User: The target is a DUF4286 domain-containing protein from Planctomycetota, possibly just one domain of it, and the binder is a nanobody.

Target sequence: MAIAYTVTARFEDLDVAEEFVHWLRHGHMQDVMKGGADRAEVVRWNEPEEELHTVTVRYRFPDRSTFDEYLDAHAPILQEEGAERFPPSRGVLFSRTVGVIMLPQQD

Starting nanobody: QVQLVESGGGLVQAGGSLRLSCAASGITFSLYIMAWYRQDPGKQRALVARIFLTGKLKYDDSVKGRFTISRDNAKNTVHLQMNSLKPEDTAVYYCNALSSWNGRHYWGQGTQVTVSS

Structure prediction before any mutation:
Amino acid sequence: MAIAYTVTARFEDLDVAEEFVHWLRHGHMQDVMKGGADRAEVVRWNEPEEELHTVTVRYRFPDRSTFDEYLDAHAPILQEEGAERFPPSRGVLFSRTVGVIMLPQQD
Amino acid sequence: QVQLVESGGGLVQAGGSLRLSCAASGITFSLYIMAWYRQDPGKQRALVARIFLTGKLKYDDSVKGRFTISRDNAKNTVHLQMNSLKPEDTAVYYCNALSSWNGRHYWGQGTQVTVSS
């Protein structure tokens, strides 16, 4: 079953959030796909919550074993690159969630 | 493990002042957004003031100009200076920490503030 890997980033400053989206679209998302993801999307949400600007990026991995290989072989380097560019001193909060993709029942 | 301990609550006459303190332990304090919330009986906790990672401040409209949030990273403390207190400010006040690395909220035990007319 396919796996959804979601990174949620919340920014105190909109300009930093926009820089993050640019960075994601111009290399980082492609690198995650080289690591096993077969779909990637990024959403910048229109409404701030708690005065924080939210960006979500979702990757799809075709199965659990592909996702586990990504976590072991690719994620440490890719996450370090993100943390170096967008440390907490730039006013950013990250959270990461993993789920199984459930599709509509087909007859 | 995050621990937050509030102090400085009590009984005060309207027009008076109080200074709430929150001591944080078990954390790298500078990595947390700090806030004060209040809770009225039977209601959900509501934001009173927040101090962000960059130093940006947010206040509830009802306390703007009367309350000031501040933090001391050397002492791992956050404070709420409450001036020109009104009976409507009576509530339990909670210290809150929001982690920049996992997005979780952590809460203190609360301190009672009672403002008499």
């Amino acid at each position: 079953m396919a796996i959804a890997y979601t990174v949620t980033a919340r920014f105190e400053d909109l300009d930093v959030a926009e820089e993050f989206v640019h960075w994601l679209r111009h290399g980082h998302m492609q690198d995650v796909m080289k690591g096993g993801a077969d779909r990637a999307e990024v959403v910048r949400w229109n409404e701030p919550e708690e005065e924080l600007h939210t960006v979500t990026v979702r990757y799809r991995f075709p199965d659990r074993s592909t996702f586990d290989e990504y976590l072991d072989a690719h994620a440490p380097i890719l996450q370090e690159e993100g943390a170096e560019r967008f440390p907490p001193s730039r006013g950013v909060l990250f959270s990461r969630t993993v789920g199984v993709i459930m599709l509509p029942q087909q007859d | 493990q995050v621990q937050l301990v509030e102090s400085g609550g009590g009984l005060v006459q309207a027009g008076g002042s109080l200074r709430l303190s929150c001591a944080a332990s078990g954390i790298t304090f500078s990595l947390y957004i700090m806030a004060w919330y209040r809770q009225d009986p039977g209601k959900q906790r509501a934001l009173v003031a927040r101090i962000f990672l960059t130093g940006k401040l947010k206040y509830d409209d009802s306390v703007k100009g009367r309350f000031t949030i501040s933090r001391d990273n050397a002492k791992n403390t956050v404070h709420l200076q409450m001036n020109s207190l009104k009976p409507e400010d009576t509530a339990v006040y909670y210290c809150n920490a929001l982690s920049s690395w996992n997005g979780r909220h952590y809460w203190g035990q609360g301190t009672q503030v009672t403002v008499s007319s």

Where does the nanobody sit?

Advisor: It sits on a patch formed by the target's strand residues R10 and V92 to S95, bordered by loops carrying E12, E49 to L52, and P88 to G91. The site mixes glutamates with hydrophobic side chains. Numbering is sequential along each chain, with no antibody scheme. All structures and effects here come from comparing computed models, and none is measured. Each step is judged against the parent sequence, the best design up to that point.

User: Does R50Y, in the nanobody's CDR2, weaken or strengthen binding to the target?

Advisor: It is predicted to weaken it greatly. The nanobody's R50 forms a salt bridge with target E50, and with tyrosine there the complex has no reliable placement. Losing a positive charge beside an acidic loop is a plausible cause.

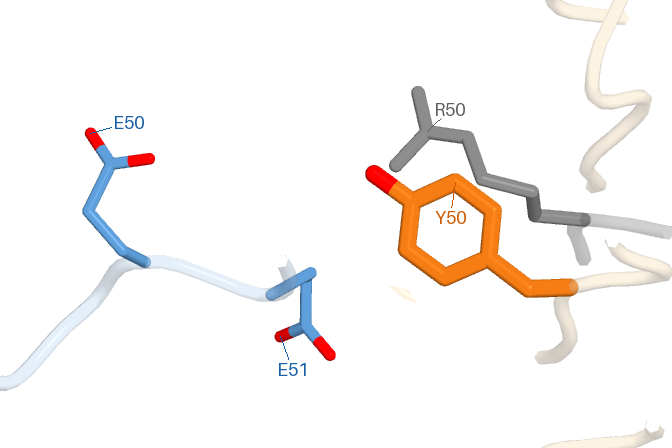
R50Y near target E50 and E51, with the old side chain gray, the new one orange and target residues blue. Only one of the repeated predictions is pictured each time, with dashes for its possible hydrogen bonds; only those that persist from model to model count as bonds in the text.

User: Can you tell me whether F52N, also in CDR2, damages the interface?

Advisor: Yes, predicted binding suffers badly. The nanobody's F52 rests against target E12, E51 and L52, while the asparagine variant finds no dependable fit. A small polar amide probably cannot replace the ring's broad surface.

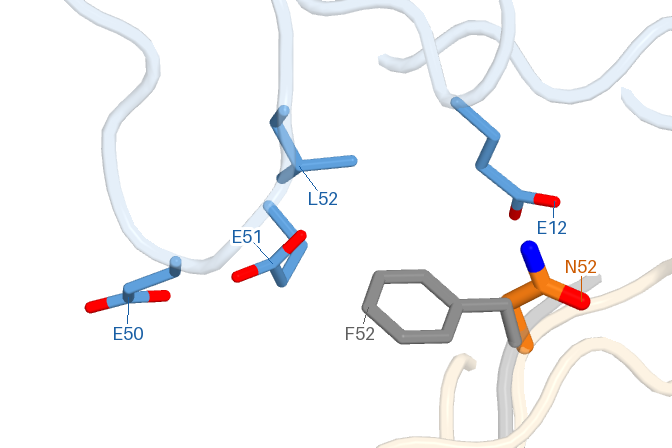
F52N laid onto the earlier design's pose, with target E12, E50, E51 and L52.

User: Is binding diminished in the F52I variant?

Advisor: Yes, sharply, in the prediction, and its position on the target becomes uncertain. Isoleucine is hydrophobic but shorter and branched, which suggests that greasiness alone cannot reproduce the ring's packing against target E12, E51 and L52.

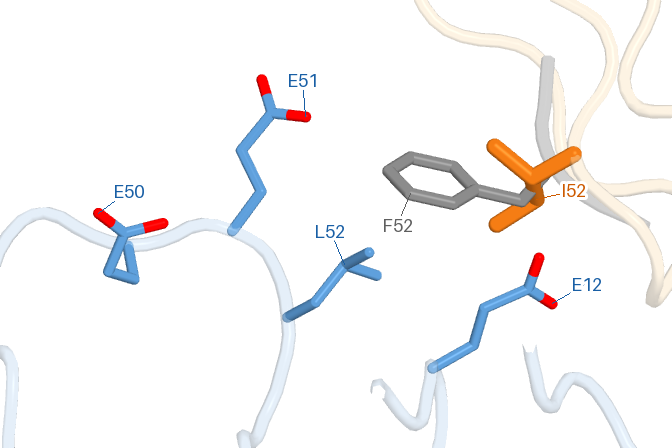
F52I beside target E12, E50, E51 and L52.

User: Weaker or stronger: the binder with F52K?

Advisor: Much weaker, as modelled, with no trustworthy docking. Lysine might seem suited to the target's nearby glutamates, but its charge apparently does not make up for the missing ring.

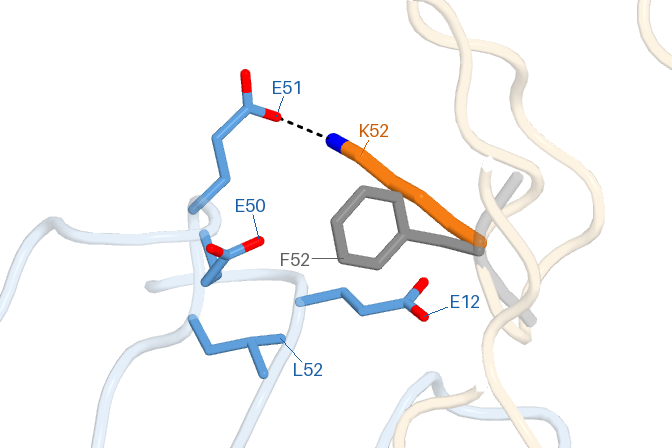
F52K with target E12, E50, E51 and L52.

User: Does L53H, next along CDR2, weaken or strengthen binding?

Advisor: It weakens predicted binding severely. The nanobody's L53 lies against target P88 and G91 and makes a backbone hydrogen bond to E12. With histidine, no clear arrangement emerges. A rigid, polar ring may sit poorly against that loop.

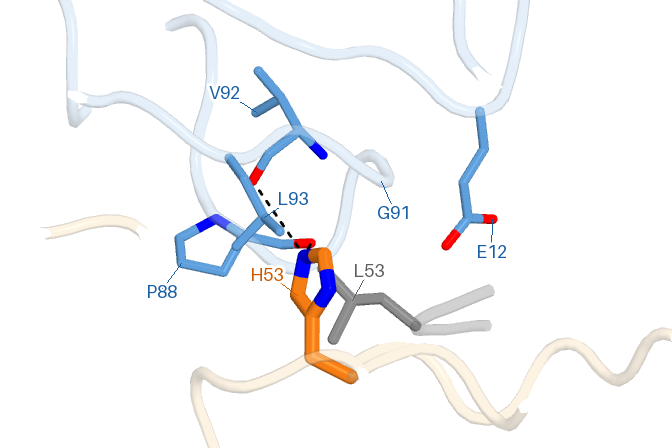
L53H near target E12, P88, G91 and L93.

User: Would you say L53F damages the interface?

Advisor: Yes, binding is expected to suffer heavily, and the placement is again unreliable. Phenylalanine keeps leucine's hydrophobic character, so the trouble by target P88 and G91 may be the ring shape it shares with histidine.

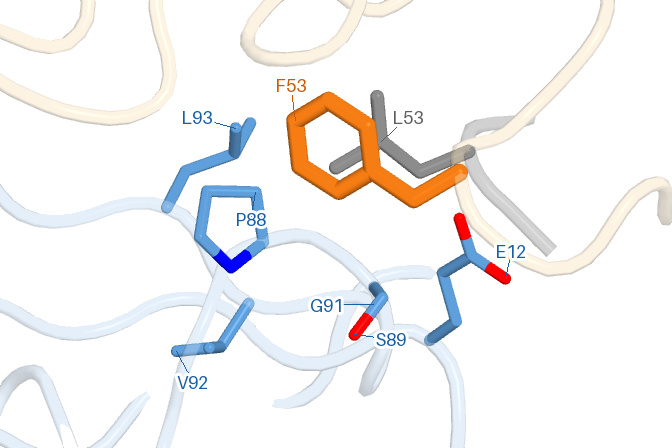
L53F near target E12, P88, G91 and L93.

User: Is binding diminished with G103L, in CDR3?

Advisor: No, it is predicted to be enhanced. Glycine only grazes target R10 and F94, whereas leucine packs against R10, E49 and E50, probably using the carbon portions of those charged side chains.

The rest of the interface shifts too. The nanobody's L31 gains target L93, its L98 gains E50, and its W101 makes a backbone hydrogen bond to R10. Meanwhile its I33, F52 and L53 lose target L93, E51 and P88, respectively. The G103L variant becomes the parent sequence.

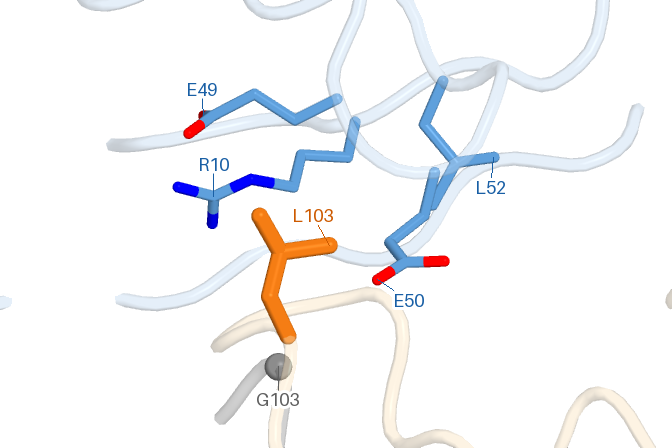
G103L with the old binder laid onto the new pose, near target R10, E49, E50 and L52.

User: Weaker or stronger: this parent with F52V?

Advisor: Far weaker, by prediction, with no settled position on the target. The nanobody's F52 packs only against target E12 in this parent, yet little valine seems unable to stand in for it. That lone contact may understate the ring's role.

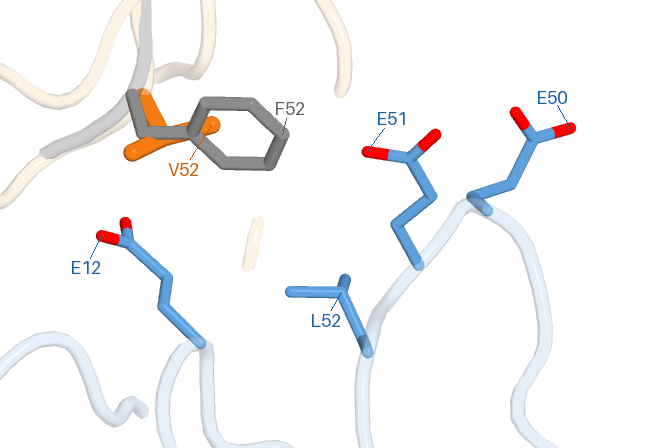
F52V laid onto the earlier design's pose, with target E12, E50, E51 and L52.

User: Does L53M weaken or strengthen binding?

Advisor: It strengthens modelled binding. Leucine here touches target E12 and L93. Methionine keeps both, along with the backbone hydrogen bond to E12, and adds G91 and V92. The nanobody's R50 also gains a salt bridge with target E51. A flexible, unbranched chain may follow this surface better than leucine or the rings, though the rings were tried on a different parent. The parent sequence is now G103L+L53M.

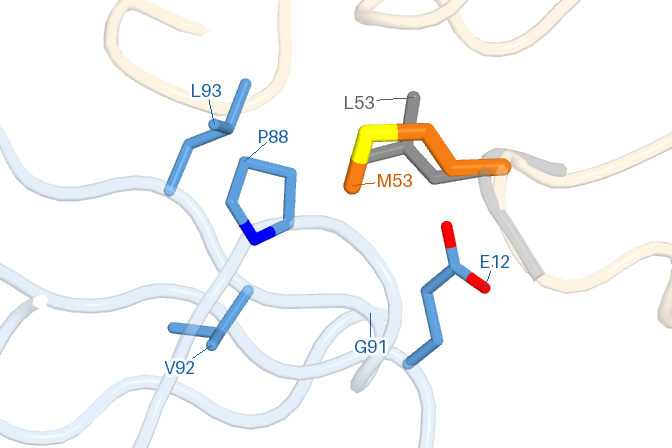
L53M among target E12, P88, G91, V92 and L93.

User: Can you tell whether F52E damages the interface?

Advisor: Yes, predicted binding drops steeply, and the complex cannot be placed with confidence. The mutation removes a ring lying against target E12 and E51, and probably adds repulsion by putting a negative charge beside them.

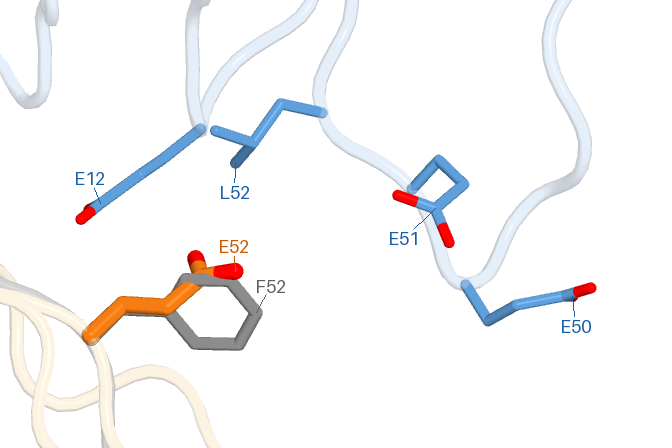
F52E beside target E12, E50, E51 and L52.

User: Is binding diminished with I33L, in CDR1?

Advisor: Yes, greatly, in the model. The nanobody's I33 now touches target L52, and the leucine variant has no convincing fit. The two side chains differ only in branching, so shape may matter, but the contacts don't explain so large a loss.

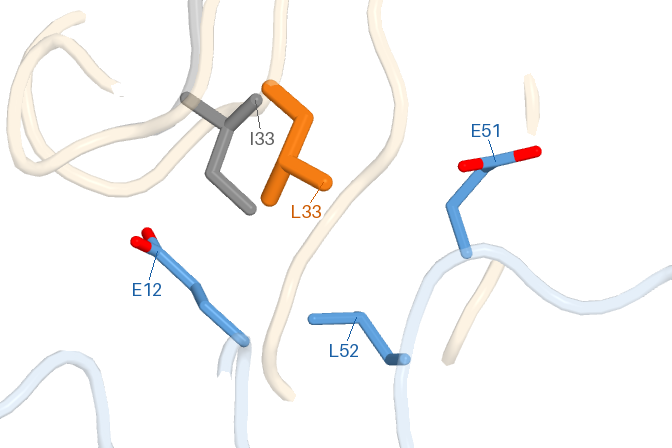
I33L near target E12, E51 and L52.

User: Weaker or stronger: the binder with F52M?

Advisor: Much weaker, as computed. Methionine still touches target E12 but loses E51. Elsewhere, the nanobody's M53 loses target V92, its W101 loses L93, and its K56 gives up a hydrogen bond to the backbone of E12. This spread suggests that the ring helps position the wider interface.

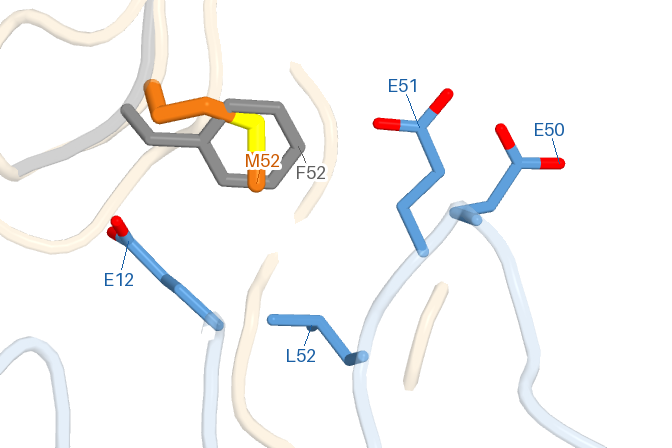
F52M with target E12, E50, E51 and L52.

User: Does F52I weaken or strengthen binding on the current parent?

Advisor: It again weakens predicted binding drastically, leaving the docking uncertain. Even with G103L+L53M present, isoleucine apparently cannot replace the ring against target E12 and E51.

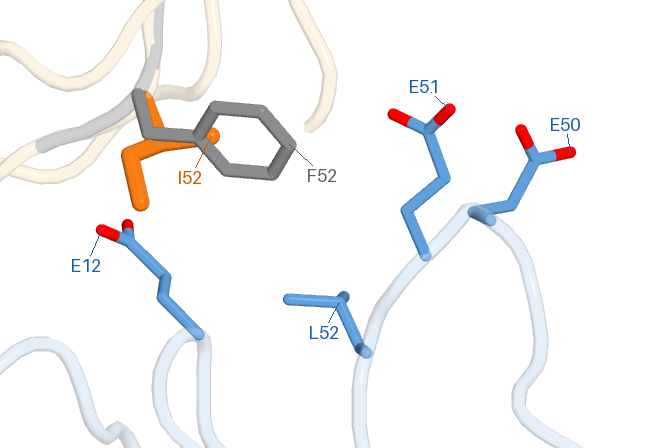
F52I laid onto the earlier design's pose, beside target E12, E50, E51 and L52.

User: Could you tell me whether S100Y, in CDR3, damages the interface?

Advisor: No, it is predicted to benefit binding. Serine only brushes target R10, L52 and L93 in this parent. Tyrosine packs against E12, L52 and L93, hydrogen bonds to E12, and makes a backbone hydrogen bond to R10. A ring with a polar tip plausibly suits this meeting of leucines and a glutamate.

The nanobody's M53 also trades packing on target E12 for P88, and its W101 gains a hydrogen bond to the backbone of target F94. The parent sequence becomes G103L+L53M+S100Y.

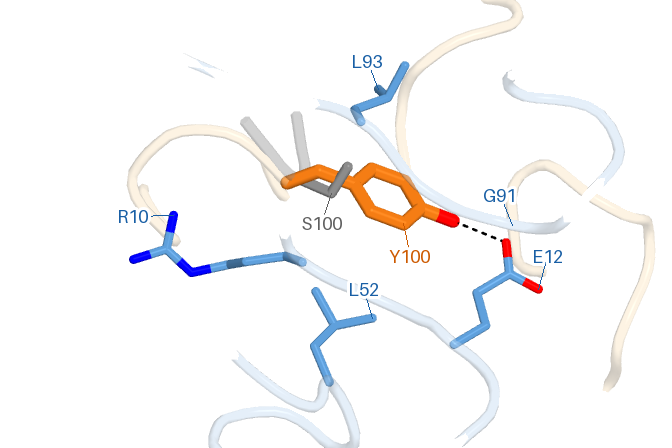
S100Y among target R10, E12, L52, G91 and L93.

User: Is binding diminished in the Y100R variant?

Advisor: Yes, markedly, in the prediction, and no reliable complex emerges. Arginine could in principle pair with target E12, but it probably replaces the ring poorly against target L52 and L93, and it brings positive charge near R10.

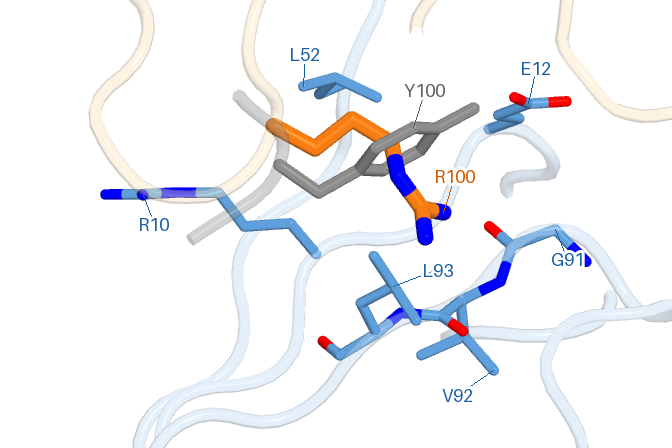
Y100R near target R10, E12, L52 and L93.

User: Weaker or stronger: the binder with W101A, in CDR3?

Advisor: Neither, as predicted binding is about the same. Alanine keeps the backbone hydrogen bond to target R10, while losing tryptophan's packing on L93 and S95 and its hydrogen bond to the backbone of F94. Those side-chain contacts seem to add little overall. The parent sequence stays, with W101.

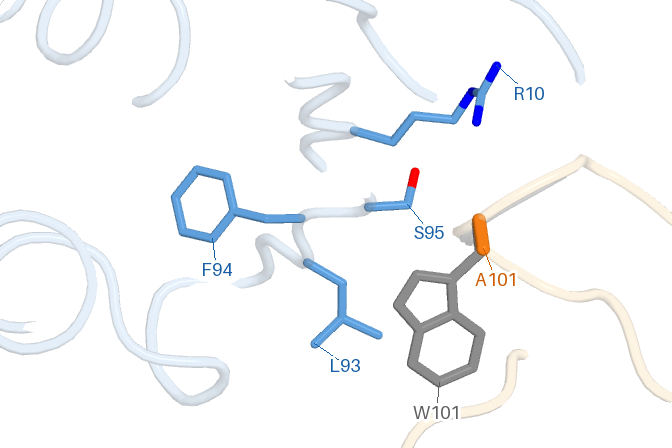
W101A beside target R10, L93, F94 and S95.

User: Does I33R weaken or strengthen binding?

Advisor: It is predicted to weaken it. Arginine forms a salt bridge with target E50 and a hydrogen bond to its backbone, but isoleucine's contact with target L52 disappears, and the nanobody's L98 loses its packing on E50. The polar gains apparently don't repay the lost packing. Together with I33L, this hints that isoleucine's particular shape matters.

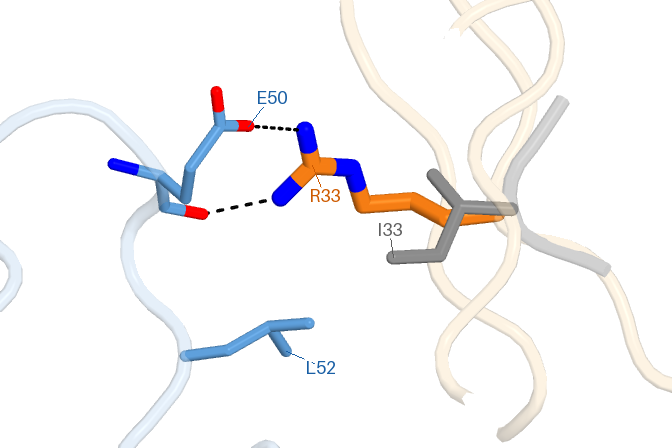
I33R with target E50 and L52.

User: Which design comes out best overall?

Advisor: G103L+L53M+S100Y does, with a confidently modelled interface and far better predicted binding than the starting nanobody.

Final sequence: QVQLVESGGGLVQAGGSLRLSCAASGITFSLYIMAWYRQDPGKQRALVARIFMTGKLKYDDSVKGRFTISRDNAKNTVHLQMNSLKPEDTAVYYCNALSYWNLRHYWGQGTQVTVSS

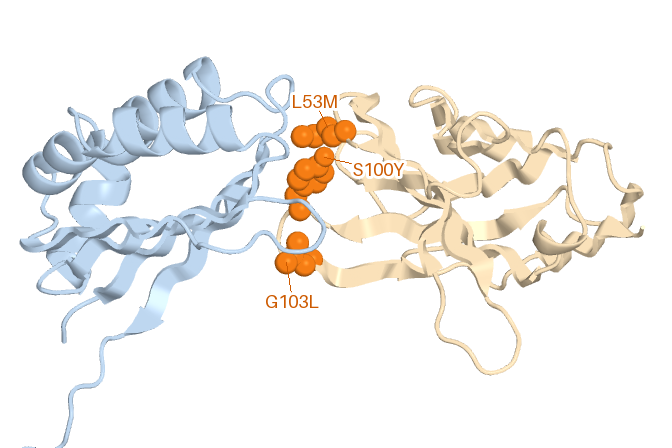
The whole final complex, with the target pale blue, the binder pale orange and side chains that differ from the start as orange spheres.

User: What does this target want from a binder?

Advisor: The predictions favor close packing from CDR2 and CDR3, supported by polar contacts with the target's glutamates. In CDR2, that means phenylalanine at 52 against target E12, E51 and L52, flexible methionine at 53 along P88 and G91 to L93, and arginine at 50 pairing with E50 and E51. The nanobody's T54, K56 and K58 add polar contacts with target E12 or E51, though no step tests them.

In CDR3, the predictions favor tyrosine at 100, bridging target E12, L52 and L93, and leucine at 103 against target R10 and E49. Position 101 tolerates alanine, which retains the backbone bond to target R10. In CDR1, isoleucine is preferred at 33, against target L52.

They disfavor every tested replacement of the nanobody's F52, as well as tyrosine at 50, histidine or phenylalanine at 53, and leucine at 33. Although the site is acidic, positive charge at binder positions 33, 52 or 100 lowers predicted binding, probably because it comes at the cost of a well-fitted side chain.